# Side-chain preferences of a nanobody against a DNA repair methyltransferase

A surface that mixes hydrophobic side chains with polar groups and exposed loop backbone poses a double problem: a binder has to cover the greasy parts without leaving buried polar atoms unpaired. Here that surface belonged to a bacterial methylated-DNA--protein-cysteine methyltransferase, and the binder was a nanobody (VHH). None of these binders was made or assayed, so all structures and binding outcomes are predictions.

Target sequence: MQYTAHYNSPFGSMTLASDGTALVGLWFDGQKYFAATLEEEHKQKSLPVFQETCRWLDLYFSGKKPDFLPSLAPKATPFRQKVWDVLLSIPYGETITYGEIARRIGMEKAAHAVGGAVAHNPISVIVPCHRVVGTSGSLTGYADGIDKKVQLLTLEGVDMTQFFMP

Starting nanobody: QVQLVESGGGLVQAGGSLRLSCGASGTTFIAIDMGWYRQASGKQRELVASILLTGIAKYADSVKGRFTISRDNAKNTVYLQMNSLKPEDTAVYYCKALLREGSGIYAYWGQGTQVTVSS

The predicted pose of the binder on its target:
Amino acid sequence: MQYTAHYNSPFGSMTLASDGTALVGLWFDGQKYFAATLEEEHKQKSLPVFQETCRWLDLYFSGKKPDFLPSLAPKATPFRQKVWDVLLSIPYGETITYGEIARRIGMEKAAHAVGGAVAHNPISVIVPCHRVVGTSGSLTGYADGIDKKVQLLTLEGVDMTQFFMP
Amino acid sequence: QVQLVESGGGLVQAGGSLRLSCGASGTTFIAIDMGWYRQASGKQRELVASILLTGIAKYADSVKGRFTISRDNAKNTVYLQMNSLKPEDTAVYYCKALLREGSGIYAYWGQGTQVTVSS
């Protein structure tokens, strides 16, 4: 049984999902792959993990770096889990490339597959797939559109003049 | 051509107030981010406050509670209300705007406006 909640962010409305104790999903409403990992059987419920997640989001969207992390349990293959673990290691206000992720997981030739895993990230913002860019400074894309990626990176203080929109 | 025009600087006694404004012209895009930086004599330029097109603002710790940044997206204009000014706030204040131009993202700077706070 999974549970859901709603959050109104300054950058758009969001949906949260939980297994009861940990966050399993966080999406901008209408993004690519919205709720793709959400189980068919689910219902709205107030949960401590949602309260903690909303507190995290409140801090983040106020322009602050949260110093804690809600419990996360995204359902993933071992490959995707390795990729998302690298995403979680990307510091606030920094970026890395798809190739660098591939190198860190020991699969230097897997940049295309890494791109797929990054795109299927079920926990937007908290697992920071928006911090991944192309080698030449291409912003590439984002599940909720490239303008949202620009907004998130700008909020974090990234020097956006080093990047371009494909 | 994109141009940023600042106004509102000047000389004020400690405890006083000033309001800076800066308009971006020469573009059809609403600025992604607008802000104010300052540079005191002999120091590096530092962020004072910035504001996203969504209205989310960030402040340097030294000005929190005293300065308020706001923007008017229709005019592509940013404002800085500076209250309870201190001599330490003396600096040249620069407007910065982050704008899309084609596929690129560019930072534009104003020429600066002097703020002098006398004790």
């Amino acid at each position: 049984m999974q549970y859901t909640a709603h959050y109104n962010s300054p950058f758009g409305s969001m949906t949260l999902a939980s297994d009861g104790t940990a966050l399993v999903g966080l999406w901008f409403d209408g993004q690519k792959y919205f709720a793709a990992t959400l189980e068919e059987e689910h219902k709205q419920k107030s949960l401590p993990v949602f309260q903690e997640t909303c507190r995290w989001l409140d801090l983040y969207f106020s322009g602050k770096k949260p110093d804690f992390l809600p419990s996360l349990a995204p359902k993933a293959t071992p490959f995707r889990q390795k990729v998302w673990d690298v995403l979680l290691s990307i510091p606030y206000g920094e970026t890395i490339t798809y190739g660098e992720i591939a190198r860190r997981i020991g699969m230097e030739k897997a940049a295309h597959a890494v791109g797929g895993a990054v795109a299927h990230n079920p926990i937007s913002v908290i697992v920071p797939c928006h911090r991944v860019v192309g080698t030449s400074g291409s912003l590439t894309g984002y599940a909720d559109g490239i303008d949202k990626k620009v907004q998130l990176l700008t909020l974090e203080g990234v020097d956006m003049t080093q990047f371009f929109m494909p | 051509q994109v141009q940023l025009v600042e106004s509102g600087g000047g000389l004020v006694q400690a405890g006083g107030s000033l309001r800076l404004s800066c308009g971006a012209s020469g573009t059809t895009f609403i600025a992604i981010d607008m802000g104010w930086y300052r540079q005191a004599s002999g120091k590096q330029r530092e962020l004072v406050a910035s504001i996203l097109l969504t209205g989310i603002a960030k402040y340097a710790d030294s000005v929190k509670g005293r300065f308020t940044i706001s923007r008017d997206n229709a005019k592509n204009t940013v404002y800085l209300q500076m209250n309870s000014l201190k001599p330490e706030d003396t600096a040249v204040y620069y407007c910065k705007a982050l704008l899309r131009e084609g596929s690129g993202i560019y930072a534009y700077w104003g020429q600066g406006t002097q703020v002098t706070v006398s004790s």

Residues are numbered sequentially along each chain, not by an antibody scheme. Each round edited the best nanobody so far, called the reference, in its binding loops (CDR1 to CDR3).

## Round 1: L52M, T54Y, I56A

L52M, T54Y and I56A, all in CDR2, made a much poorer predicted binder than the start. All the original residues had touched target F11, with binder L52 also against target T154 and L155, and binder I56 against target P10 and F61. The variant could not be placed reliably, perhaps because this hydrophobic cluster was disrupted.

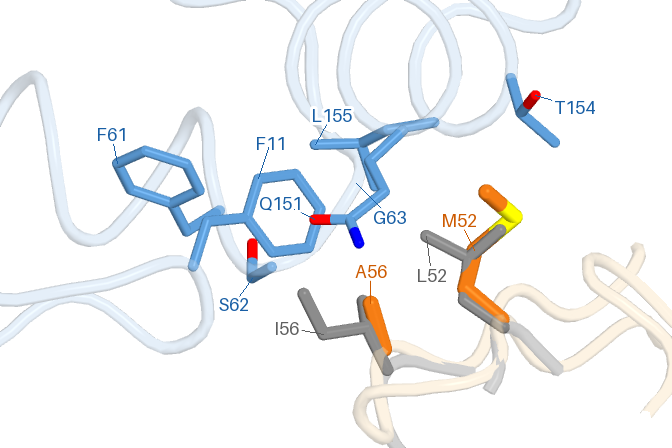
I56A and L52M overlaid on the reference pose near target F11, F61 and L155, with old side chains gray, new ones orange and target residues blue. In every panel, a dashed line is a polar contact in that particular model; the description keeps to bonds found in a majority of the models.

## Round 2: I56H, R100Y, S103Y

With I56H, R100Y and S103Y, the nanobody was a far poorer predicted binder and had no dependable pose. Histidine brought polarity to a hydrophobic contact. In CDR3, tyrosines replaced R100, which had rested on target M165, and S103, which had paired with that methionine's backbone. Any of these edits could have been responsible.

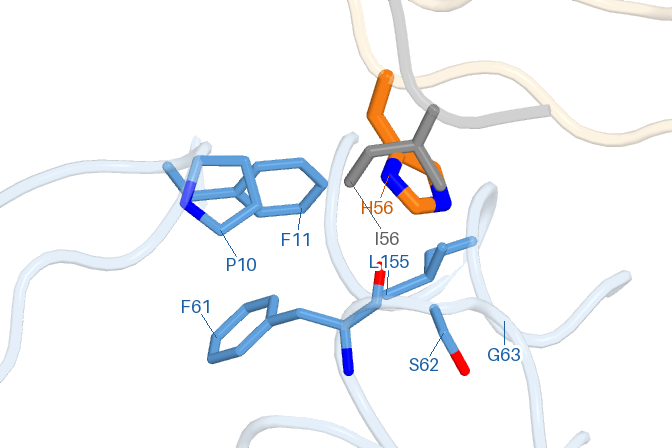
I56H beside target P10, F11, F61 and L155.

## Round 3: T54V, S103R

T54V and S103R gave a better predicted binder, which became the reference. Valine kept the contact with target F11 while exchanging a hydroxyl for a methyl, a plausible match for a phenyl ring. Binder R103 retained the backbone pairing with target M165, added hydrogen bonding to that backbone and lay against target F164. Neither edit was tried alone.

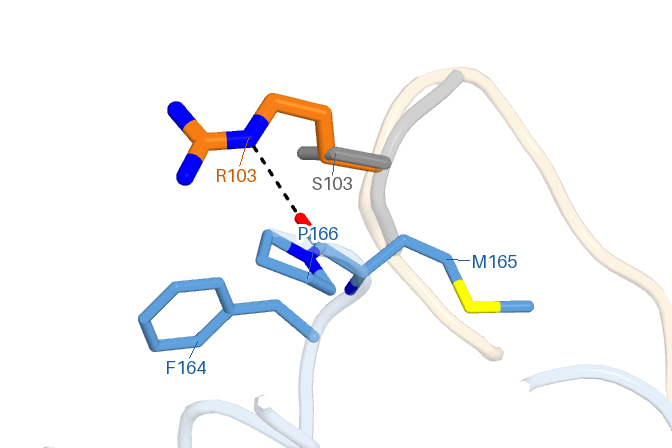
S103R alongside target F164, M165 and P166.

## Round 4: L52Q, I56Q

The pair L52Q and I56Q produced a much poorer predicted binder. The original side chains had together covered target P10, F11, F61, T154 and L155. In a shifted pose, binder Q52 only grazed target L88 and S89, binder Q56 had no stable partner, and binder I32 and I105 left target V150. Polar amides probably could not hold the hydrophobic patch.

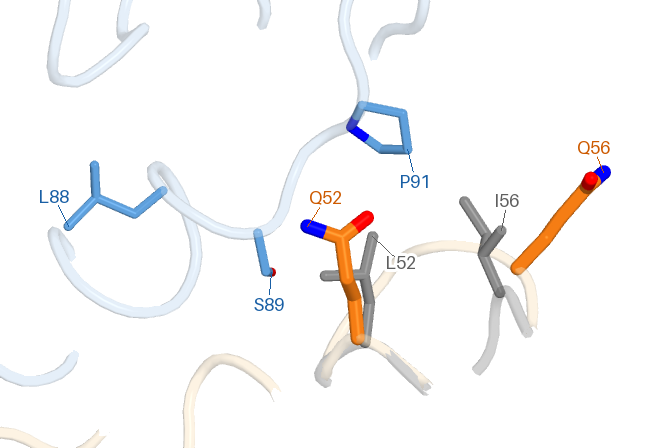
I56Q and L52Q with target L88, S89 and P91, the old binder overlaid on the new pose.

## Round 5: K58R, G104L

K58R in CDR2 and G104L in CDR3 yielded a poorer predicted binder. Like lysine, arginine touched target G63 and hydrogen-bonded to the target L155 backbone. Glycine had brushed target F163, and leucine only skimmed it and its neighbor F164. Binder R103 lost its packing against target F164, but the contacts otherwise offered little explanation.

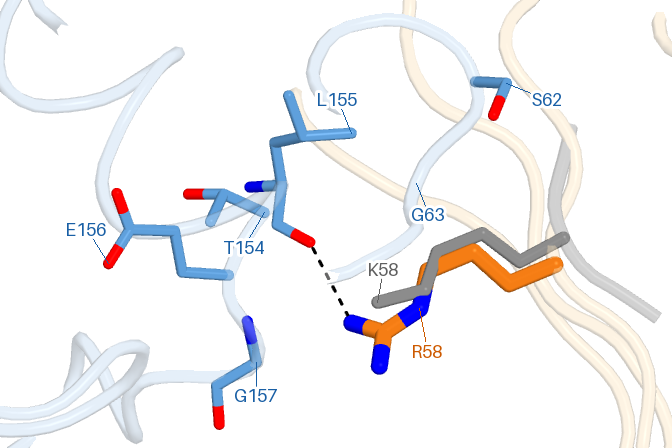
K58R near target G63, L155 and E156.

## Round 6: V54Y, I56V, L98F

Combining V54Y, I56V and L98F gave a far poorer predicted binder, whose position on the target was uncertain. Rings replaced binder V54, which had met target F11, and the CDR3 residue L98, which had met target M160. Binder position 56 also lost a carbon. The side chains remained largely hydrophobic, suggesting that shape mattered too.

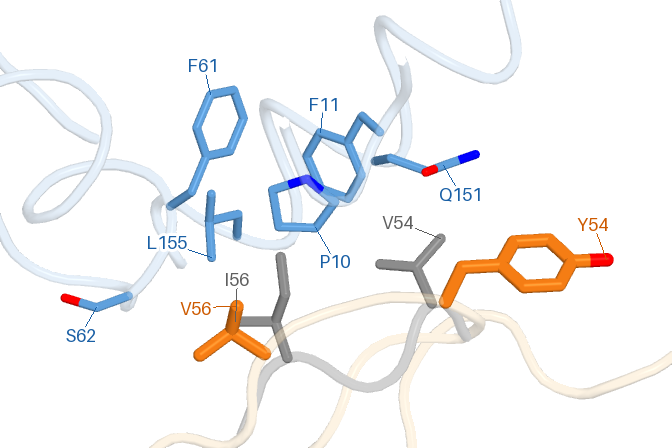
I56V and V54Y overlaid on the reference pose near target P10, F11 and F61.

## Round 7: I32M, K58Y, L98Y

I32M, K58Y and L98Y resulted in a much poorer predicted binder with no reliable pose. In the reference, I32 of CDR1 lay against V150 and T154 on a target helix. Methionine may have fitted there less snugly, or the tyrosines may have been too broad for the spaces beside target G63 and M160.

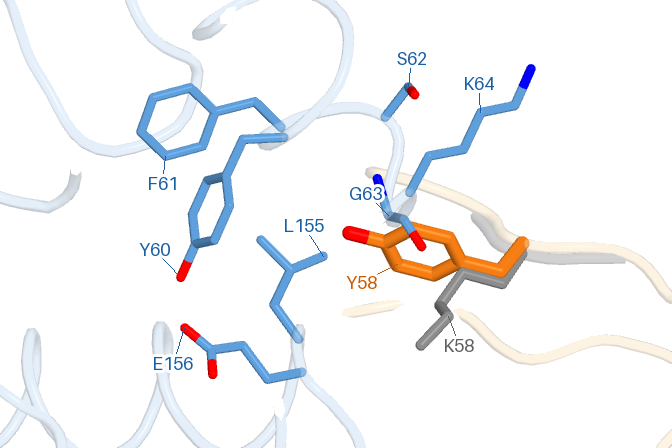
K58Y overlaid on the reference pose beside target G63, K64 and L155.

## Round 8: I56M, Y106E

The variant carrying I56M and Y106E was a poorer predicted binder. Methionine kept target F61 and L155 but traded target P10 and F11 for S62 and G63. Binder position 106 made only glancing contact with target T161 before and after, so the loss of isoleucine's packing against the proline and phenyl rings seemed the likelier cause.

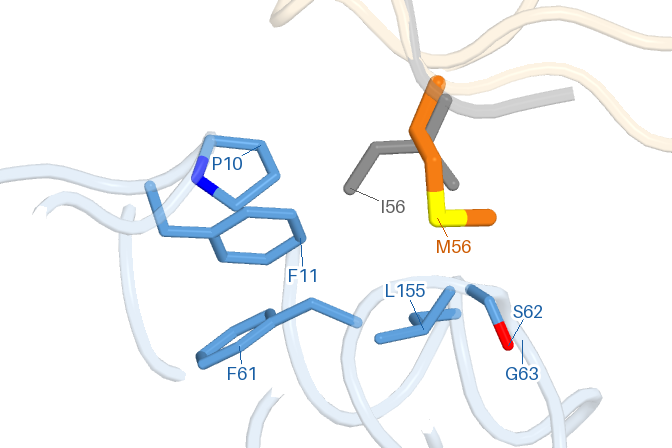
I56M among target P10, F11, F61, S62 and G63.

## Round 9: V54T, K58F, L98Q

V54T, K58F and L98Q made a far poorer predicted binder that could not be positioned with confidence. Threonine had been accommodated in the starting design, which cast suspicion on the other edits. Phenylalanine could not supply lysine's hydrogen bond to the target L155 backbone, and glutamine put an amide where leucine had met target M160.

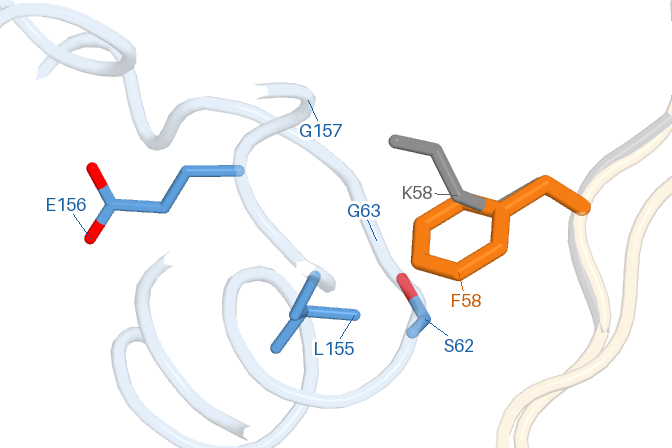
K58F overlaid on the reference pose near target G63 and L155.

## Round 10: D33H, R103F

After D33H and R103F, the nanobody was a much poorer predicted binder, and its pose was unresolved. D33 in CDR1 had sat against target T154, where histidine may have been too bulky. Phenylalanine, unlike binder R103, offered no side-chain donor for the target M165 backbone.

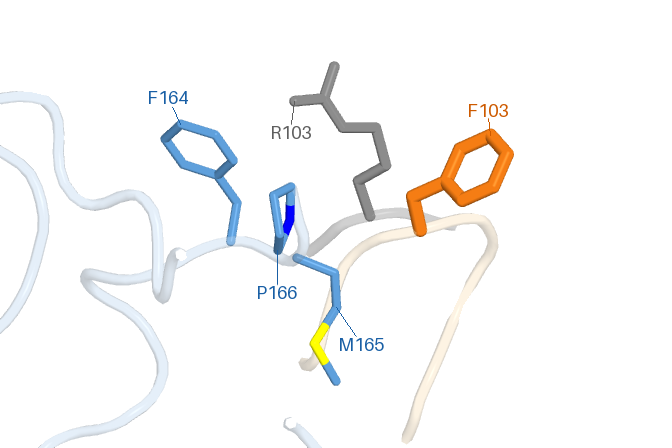
R103F overlaid on the reference pose beside target F164, M165 and P166.

## Round 11: A57L, L98Q, G104Y

A57L, L98Q and G104Y led to a far poorer predicted binder without a trustworthy pose. Binder A57 and G104 had only brushed target S62 and F163, respectively, and may have lacked room to grow. As in round 9, L98Q removed a hydrophobic partner of target M160, though its effect was again not isolated.

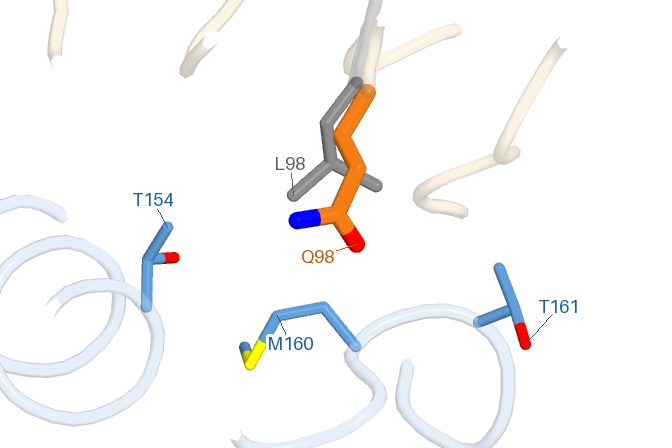
L98Q with target T154, M160 and T161.

## Round 12: L99I, R100I, E101R

The CDR3 edits L99I, R100I and E101R produced a better predicted binder and were carried forward. Binder I100 kept arginine's contact with target M165 and also reached target V150, which binder I105 gave up. Isoleucine plausibly suited these nonpolar neighbors. Target Q151 gained packing from binder I32 and a hydrogen bond from the binder V54 backbone. Binder positions 99 and 101 had no persistent contact before or after, but could have influenced the loop's shape.

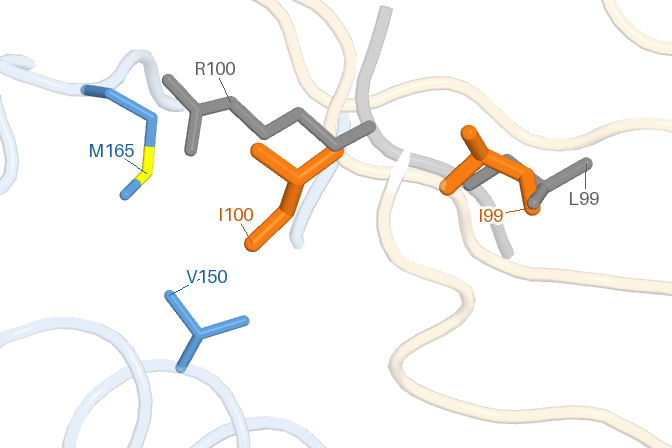
R100I and L99I with target V150 and M165.

## Round 13: V54F, I100S

V54F with I100S was a much poorer predicted binder than the new reference and had no credible pose. Binder V54 had fitted against target P10 and F11, and an aromatic replacement again accompanied a large decline, as in rounds 1 and 6. Serine was also probably too small to replace isoleucine's packing against target V150 and M165.

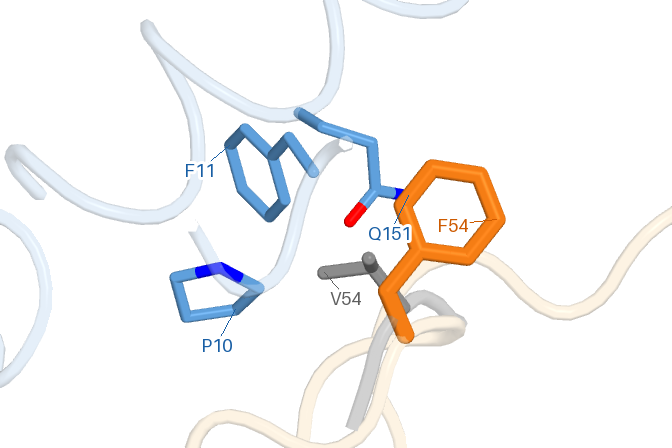
V54F near target P10, F11 and Q151.

## Round 14: I32H, I100W, R103W

Introducing I32H, I100W and R103W gave a far poorer predicted binder whose placement was unclear. Histidine replaced the aliphatic side chain lying on target V150 and Q151. The tryptophans may have crowded the region around target M165, where isoleucine had packed and arginine had hydrogen-bonded.

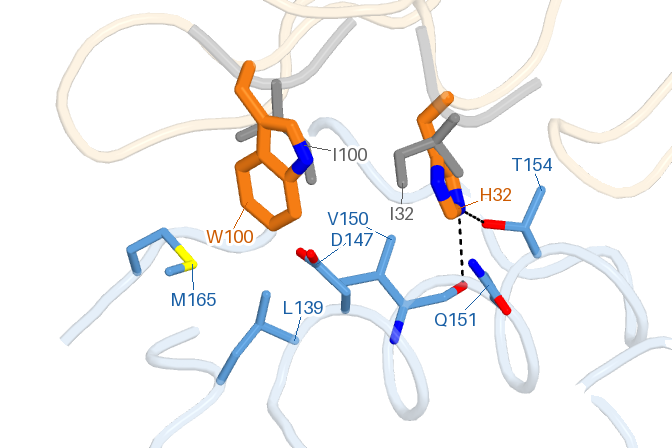
I32H and I100W with target V150, Q151, T154 and M165.

## Round 15: L53M, A107D

L53M and A107D made a better predicted binder, which took over as the reference. Binder L53 had scarcely reached target Q151, whereas M53 hydrogen-bonded to it through the binder backbone, suggesting a small adjustment of CDR2. In CDR3, D107 settled against the polar target residue T161, which alanine had only grazed. Either edit may have helped, and the gain came although binder I100 lost contact with target V150.

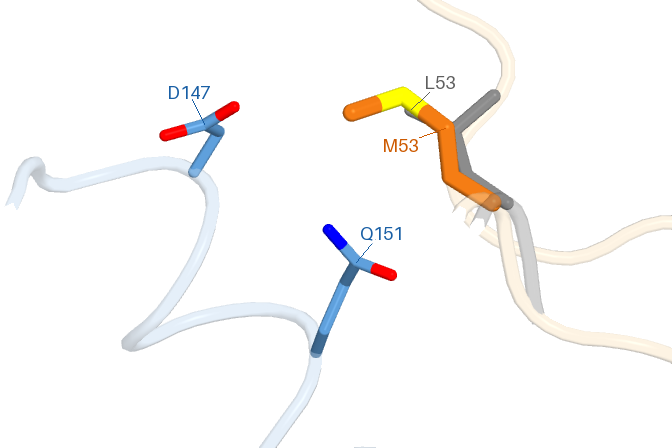
L53M beside target D147 and Q151.

## Round 16: I32Y, I105R

I32Y and I105R yielded a much poorer predicted binder with no reliable placement. Binder I32 had lain on target V150 and Q151, and binder I105 on target M160. A large ring against the helix or a charge beside the methionine could explain the decline.

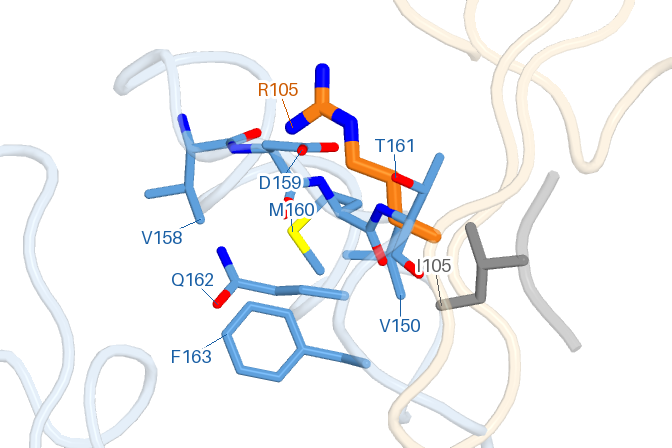
I105R overlaid on the reference pose near target V150, M160 and F163.

## The final design and what the target favored

The best design came from round 15 and carried L53M, T54V, L99I, R100I, E101R, S103R and A107D. It was a far better predicted binder than the start, with a confidently modelled interface.

Final nanobody: QVQLVESGGGLVQAGGSLRLSCGASGTTFIAIDMGWYRQASGKQRELVASILMVGIAKYADSVKGRFTISRDNAKNTVYLQMNSLKPEDTAVYYCKALIIRGRGIYDYWGQGTQVTVSS

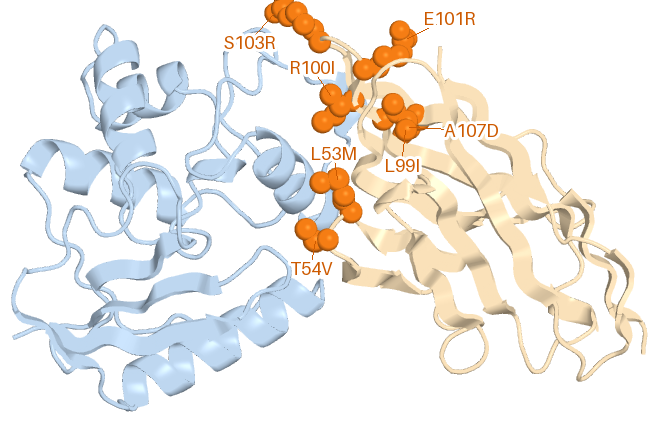
The final complex, with the target pale blue, the binder pale orange and side chains that differ from the start as orange spheres.

Because edits always came in groups, preferences at single positions are inferences. The predictions favored aliphatic side chains at the center of the interface. Binder L52, V54 and I56 together covered target P10, F11, F61 and L155, binder I32 lay on target V150, binder L98 and I105 met target M160, and binder I100 met target M165.

Around that center, they favored polar contacts: binder K58 bonding to the target L155 backbone, binder R103 to the target M165 backbone, and the backbone of binder M53 and V54 to target Q151. The small binder residues D33 and D107 sat against target T154 and T161, respectively.

The predictions disfavored designs with aromatic rings at binder positions 32, 54, 58, 98, 100 or 103, polar replacements at 52, 56, 98 or 105, or added bulk at 104. Even designs with valine or methionine in place of binder I56 fared worse, suggesting that this site called for a close match of shape as well as hydrophobicity.